An antibody against a sunflower helical domain

The surface this antibody Fv covers is mostly helical, with a hydrophobic patch beside a run of acidic side chains and a lysine. It belongs to a tetratricopeptide-like helical domain protein from Helianthus annuus. All structures and effects on binding described here are computed by a prediction model, not measured in a laboratory.

Target: MVAPIRHVRRCLSYLMINKAEEALRDAMQAQIINPEWSLAFYLQTAALLSLGILDKDAHEMLEDAIFLDSQRKIHWYA

Starting antibody: VH: EVQLQQSGAELVKPGASVKLSCTASGFTFTDRYLHWVKQRPEQGLEWIGRINPVIGRTKYDPKFQGKATITADTSSNSAYLQLSSLTSEDTAVYYCSRDAIGTAFLYWGQGTLVTVSA VL: DIQMTQSPSSLSASLGGKVTITCKASQDVYKYLAWYQHKPGKGPRLLIHYASKLQPGIPSRFSGSGSGRDYSFSISNLEPEDIATYYCLQDYRGPTFGGGTKLEIK

Predicted complex (target, then binder):
Amino acid sequence: MVAPIRHVRRCLSYLMINKAEEALRDAMQAQIINPEWSLAFYLQTAALLSLGILDKDAHEMLEDAIFLDSQRKIHWYA
Amino acid sequence: EVQLQQSGAELVKPGASVKLSCTASGFTFTDRYLHWVKQRPEQGLEWIGRINPVIGRTKYDPKFQGKATITADTSSNSAYLQLSSLTSEDTAVYYCSRDAIGTAFLYWGQGTLVTVSA
Amino acid sequence: DIQMTQSPSSLSASLGGKVTITCKASQDVYKYLAWYQHKPGKGPRLLIHYASKLQPGIPSRFSGSGSGRDYSFSISNLEPEDIATYYCLQDYRGPTFGGGTKLEIK
């Protein structure tokens, strides 16, 4: 719970300073803690794109993230 | 190091179904997809489909839609290929293969022979 | 959708010699092209990925090159253990294998 949020924040910081390998490690750790968390897949996608030669892997990761989002329920309460 | 161990040879009748297994050992931190590949006697390799074992998402070559079903069980570190409505054209060796990020089809199992005979 | 045309379908060569195998894709595969060695009774073995990157533990006498739709694979200083069938694989969109090349040593 708290640990995944720390990895997300550090991943975003690494992406902003163009440290893509470090960002990828944090995004992967977030996924390990919460395996079906679409945000972790989107963050891995961003890190893979920043690395350049992994564009195909990034595209496939993005498809997985979108698949996970398509499984979300709509909550009707306020 | 990842090793892929496949289930033993199958002798089955036309019209039946068969389910093949592929079990991984070793740690794969960035495991992406597990694939199944078919090789008929004296022929080349054909991709059947793949699964992301963590989230269950599958993708198939159109030739194998309706023929093949790929599943996974993360608790046993295993993937499965089910082939339905078997015919003589399904007689082949079936391989499982596993990706790593940046390196597709990196690890391969030893293959499972399926023989469909009346 | 992406067809891989691998040539030749078979080769015969002498020990210590060199062979070259080609694969042509029906569309650009952006170097998502790999080469495998396959021997009977075993799973295929990855030799080269991303068109030219030699896999760890593979001898440097194996090499690959190419871009776009046109890719080549070579084995130099042929050894008896190189007797196998070799395949290219595109993994850009919907993986497809080339038809294979049987290599024999005469």

Numbering is sequential along each chain. Antibody residues carry VH or VL, and unmarked residues are the target's. Each mutant is made from, and compared with, the best design so far, called the template.

1. What do the modest mutations VH F29→Y/I55→L do, given that VH F29 rests on M28 and I32 while VH I55 sits against F41, D64, F67 and L68? Predicted affinity falls sharply, and the model finds no reliable binding arrangement. Either the added hydroxyl or leucine's different branching may fit poorly on this largely hydrophobic surface.

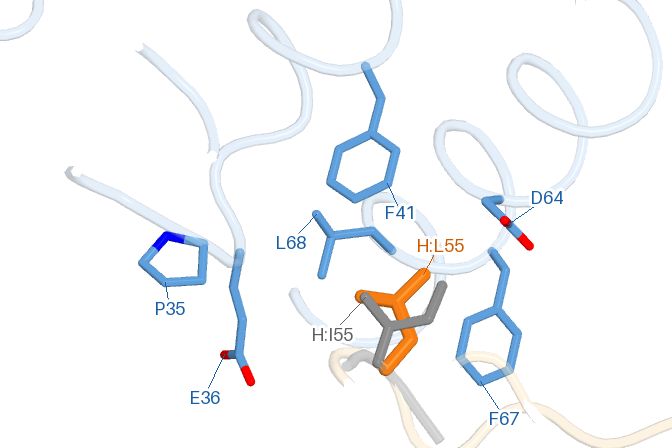
VH I55→L near F41, D64, F67 and L68, with the old side chain gray, the new one orange and target residues blue. In every panel, a dashed line is a polar contact in that particular model; only those that persist from model to model count as bonds in the text.

2. VH R57 lies against E63 and F67 and forms salt bridges with E63 and D64, so what follows from VH R57→G? Predicted affinity hardly moves, and the template stays. Glycine only grazes F67, and VH R32 loses its bridge to D64, but VH R50 and VH K59 now pair with E63, which may compensate.

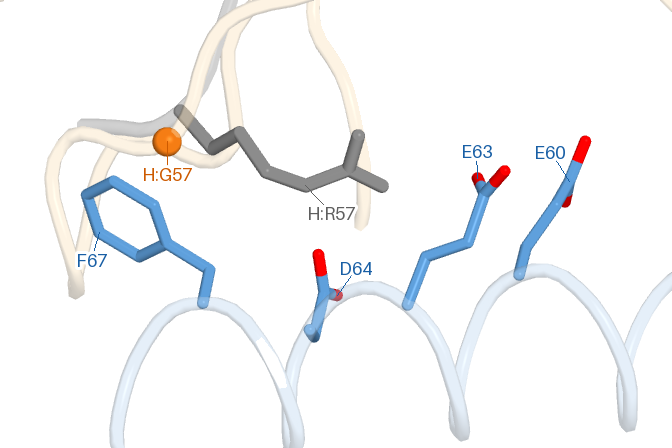
VH R57→G near E60, E63, D64 and F67.

3. How about VH D31→S/R57→H, which replaces the same arginine and an aspartate with no steady target contact? This mutant is predicted to boost binding and becomes the template. The histidine packs against E63 and F67 and hydrogen-bonds to D64, while VH R50 and VH K59 again bridge to E63. Histidine may preserve packing that glycine gave up. The serine makes no steady contact, but removing a negative charge near an acidic target could also help, so neither mutation alone gets the credit.

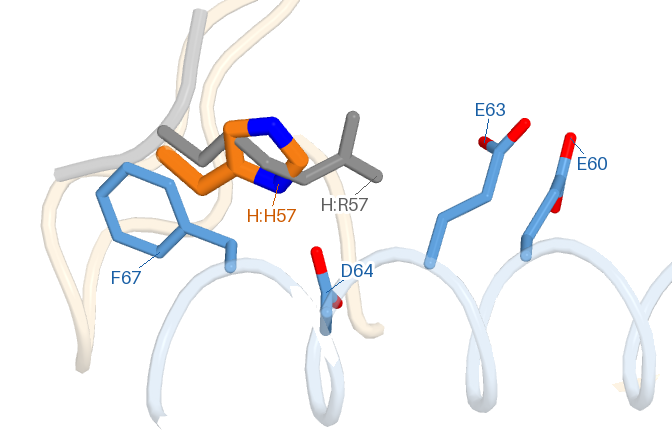
VH R57→H near E60, E63, D64 and F67.

4. What happens with VH H57→I/I101→R and VL Y32→K? Besides the histidine, these replace an isoleucine touching L54 and a tyrosine that lies on K56 and hydrogen-bonds to the backbone of D55 and K56. The combination is predicted to diminish binding greatly, leaving no dependable model of the complex. Burying arginine beside a leucine, or bringing lysine up to K56, could be costly, but the causes cannot be separated.

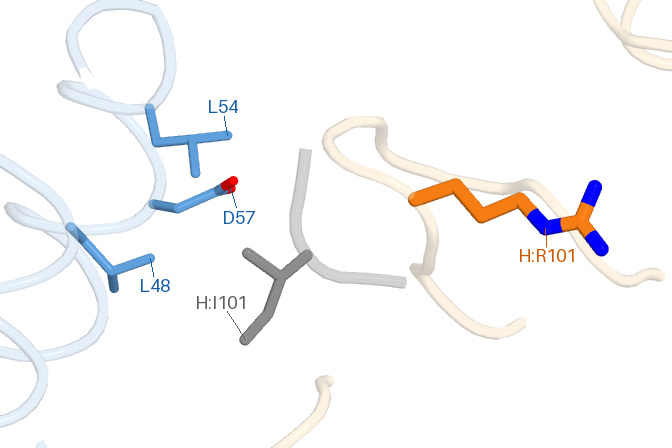
VH I101→R, laid onto the template's pose, near L48, L54 and D57.

5. Does VL K53→I matter, when the lysine only brushes the target's I53? Predicted affinity holds level, and the mutation is dropped. The new isoleucine finds no steady partner, probably because it sits too far out for its hydrophobicity to count.

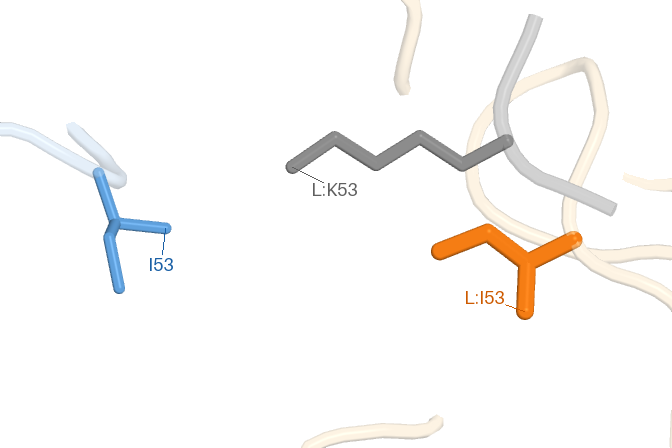
VL K53→I near the target's I53.

6. What about VH R32→A/I55→T, shortening an arginine that now just grazes M61 and the isoleucine beside F41, F67 and L68? Predicted affinity falls steeply, with no trustworthy placement of the antibody. Threonine keeps isoleucine's branching but is smaller and polar, so it may cover the hydrophobic patch poorly.

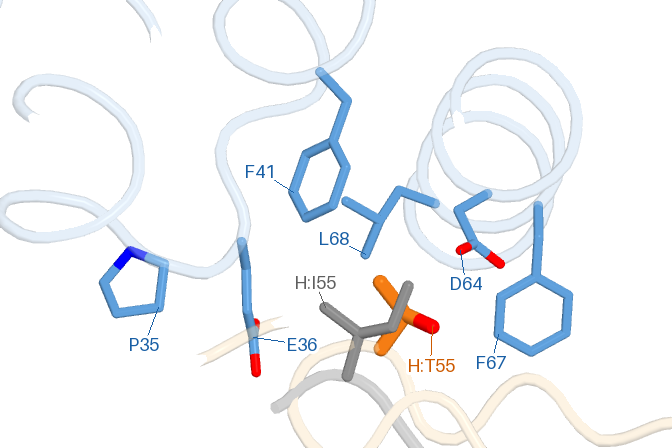
VH I55→T near F41, D64, F67 and L68.

7. And what does VH R32→G do by itself, removing that side chain and its light touch on M61? Binding is predicted to stay about the same, and the template stands. Glycine makes no steady contact. Since the arginine is dispensable here, VH I55→T becomes the likelier cause of the previous result.

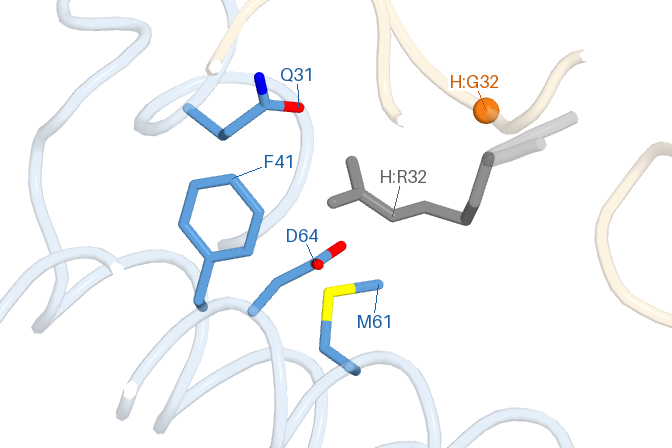
VH R32→G near Q31, F41, M61 and D64.

8. Where do VH Y33→I/H57→Y and VL Y50→H lead? VH Y33 packs against E60 and D64, hydrogen-bonding to the former's backbone and to the latter; VH H57 meets E63, D64 and F67; VL Y50 touches I53. Predicted affinity falls. VH I33 scarcely reaches its partners, VH Y57 packs without the hydrogen bond, and VL H50 loses contact. VH R50 also trades its bridge to E63 for one to D64. The lost hydrogen bonds are a plausible cause, though no mutation is isolated.

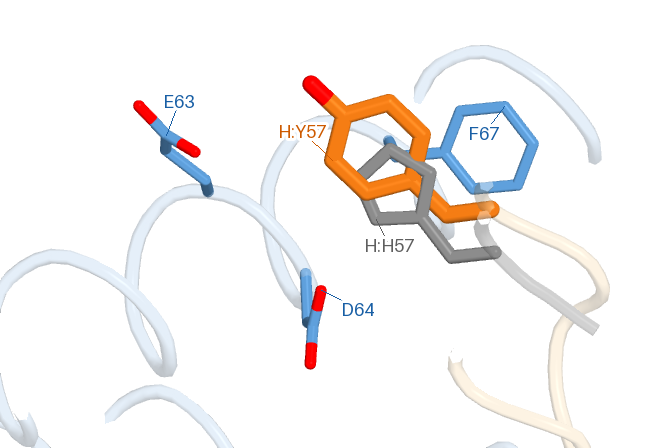
VH H57→Y near E63, D64 and F67.

9. Is there room for VH G102→A, where glycine's backbone hydrogen-bonds to D57? Predicted binding is essentially unchanged, so glycine stays. Alanine makes the same backbone bond, suggesting that a methyl group fits but adds little.

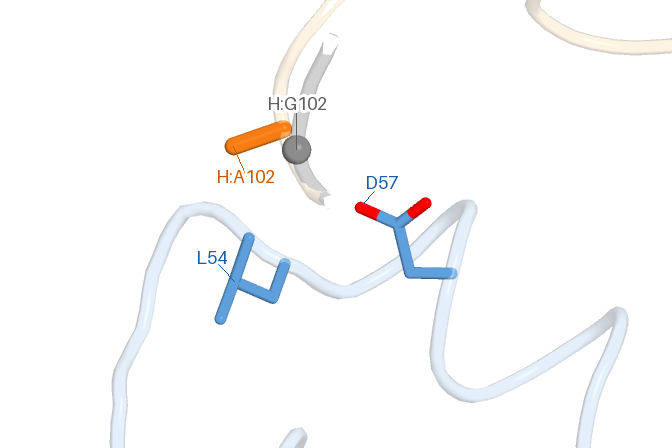
VH G102→A near L54 and D57.

10. Can VH Y33→Q/I55→H stand in for the tyrosine on E60 and D64 and the isoleucine on the hydrophobic patch? The pair is predicted to diminish binding severely, and no convincing complex emerges. Glutamine can hydrogen-bond but lacks the ring, and histidine puts polar atoms against nonpolar side chains; either could be responsible.

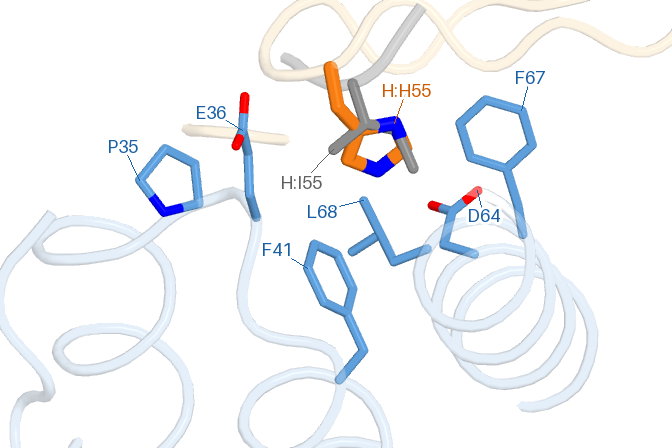
VH I55→H near F41, D64, F67 and L68.

11. What comes of VH T30→N/I55→Y with VL Y32→S, replacing a threonine without steady contact, that same isoleucine and the tyrosine on K56? Predicted affinity falls a long way, and the antibody's position is again uncertain. Tyrosine may be too bulky at VH 55. Every mutant altering that position has fared this way, which suggests a close fit, although each carries other mutations.

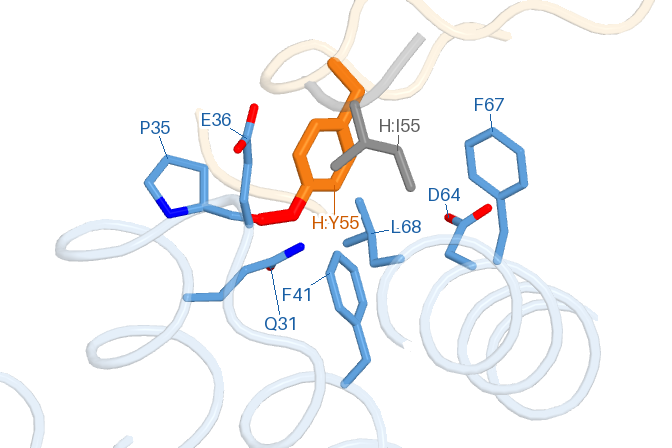
VH I55→Y near P35, F41, D64, F67 and L68.

12. Can a change of branching alone, VH I101→L, make a difference where isoleucine touches L54? Predicted affinity rises, and this mutant is the new template. Leucine packs against L48 and D57 instead. Branching farther from the backbone probably lets it settle against L48, and here the gain belongs to a single mutation.

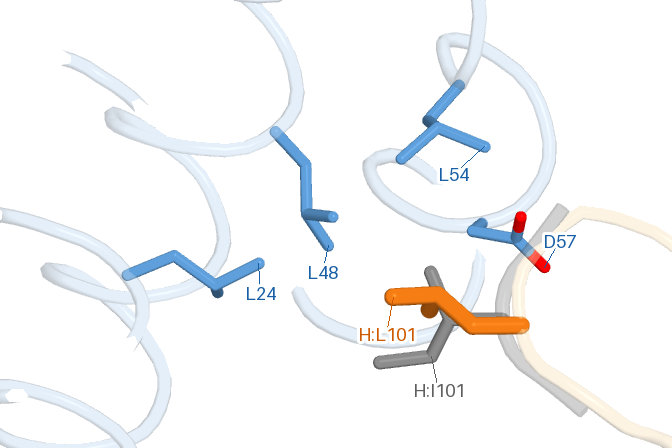
VH I101→L near L24, L48, L54 and D57.

13. What is the effect of VH G56→Q with VL Y30→K/Y32→L, when only VL Y32 has steady contacts, packing on K56 and bonding to its backbone? Predicted affinity is much as before, and the mutations are set aside. VH Q56 skims F67, VL K30 has no steady partner, and VL L32 keeps the packing without the hydrogen bond. That bond therefore seems dispensable.

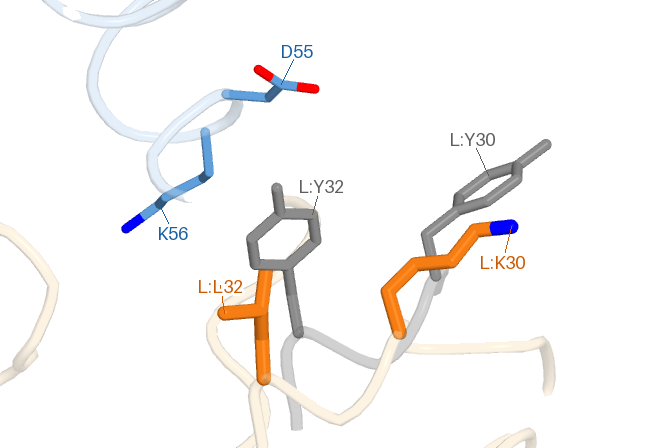
VL Y30→K/Y32→L near D55 and K56.

14. What if VL Y30→K/Y32→L comes instead with VH A100→I, at an alanine with no steady target contact? This combination is predicted to boost binding, and all three mutations enter the template. VL L32 again lies on K56, while VH R32 leaves D57 to bridge to D64 and pack against M61. Comparison with the previous mutant points toward VH I100, though it is never tested alone. It makes no steady target contact itself, so any effect is probably indirect, perhaps through loop shape.

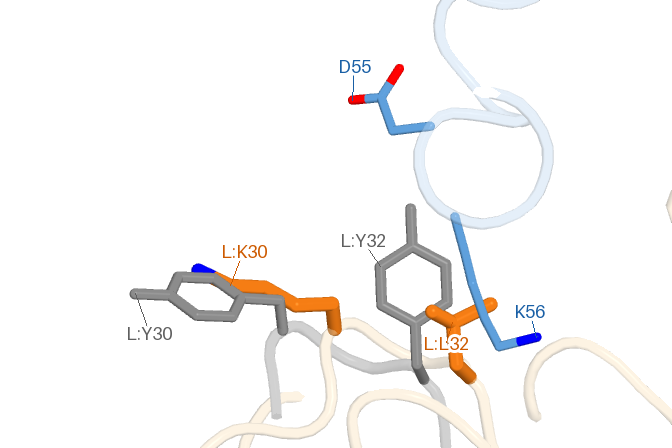
VL Y30→K/Y32→L near D55 and K56.

15. How do VH F29→Y and VL L32→D fare, replacing the phenylalanine on M28 and I32 and the leucine on K56? Predicted affinity shows no clear change, and the template is retained. The tyrosine keeps M28 but loses I32, and the aspartate packs against K56 without forming a salt bridge. Tolerance of VH Y29 here suggests that VH I55→L caused the first mutant's predicted loss.

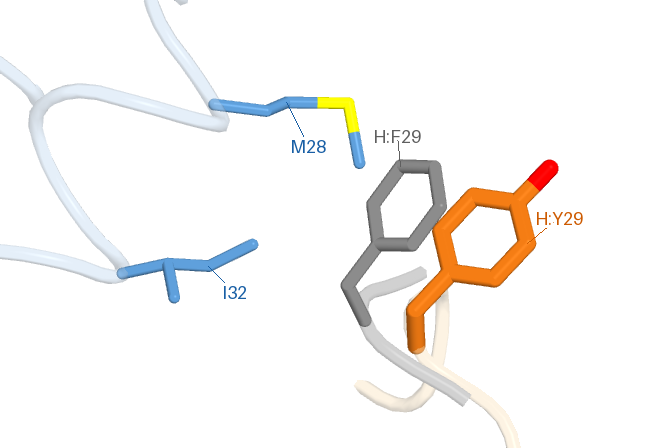
VH F29→Y near M28 and I32.

The best design is mutant 14, carrying VH D31→S/R57→H/A100→I/I101→L and VL Y30→K/Y32→L. Its predicted binding is far stronger than that of the starting antibody, and its modelled interface is moderately confident.

Final antibody: VH: EVQLQQSGAELVKPGASVKLSCTASGFTFTSRYLHWVKQRPEQGLEWIGRINPVIGHTKYDPKFQGKATITADTSSNSAYLQLSSLTSEDTAVYYCSRDILGTAFLYWGQGTLVTVSA VL: DIQMTQSPSSLSASLGGKVTITCKASQDVKKLLAWYQHKPGKGPRLLIHYASKLQPGIPSRFSGSGSGRDYSFSISNLEPEDIATYYCLQDYRGPTFGGGTKLEIK

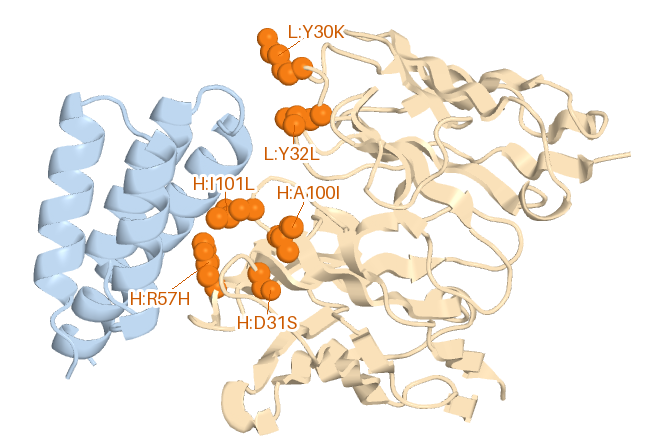
The final complex, with the target pale blue, the antibody pale orange and side chains that differ from the start as orange spheres.

What does this target want from a binder? The predictions favor well-fitted aliphatic side chains: isoleucine at VH 55 against F41, F67 and L68, and leucine at VH 101 against L48. An aromatic ring at VH 29 covers M28.

Along the acidic stretch, they favor hydrogen bonds to D64 from VH Y33, VH N52 and VH H57, with VH R50 bridging to E60 and E63 and VH K59 to E63. VH R32 also pairs with D64, though it was dispensable in an earlier template. A small residue at VH 102 offers its backbone to D57. VL D91 pairs with K56, beside which VL 32 accepts tyrosine, leucine or aspartate.

The predictions argue most consistently against replacing VH I55, even with leucine. They also discourage replacing VH Y33, or combining positive charges at VH 101 and VL 32, although all these warnings come from mutants with several changes.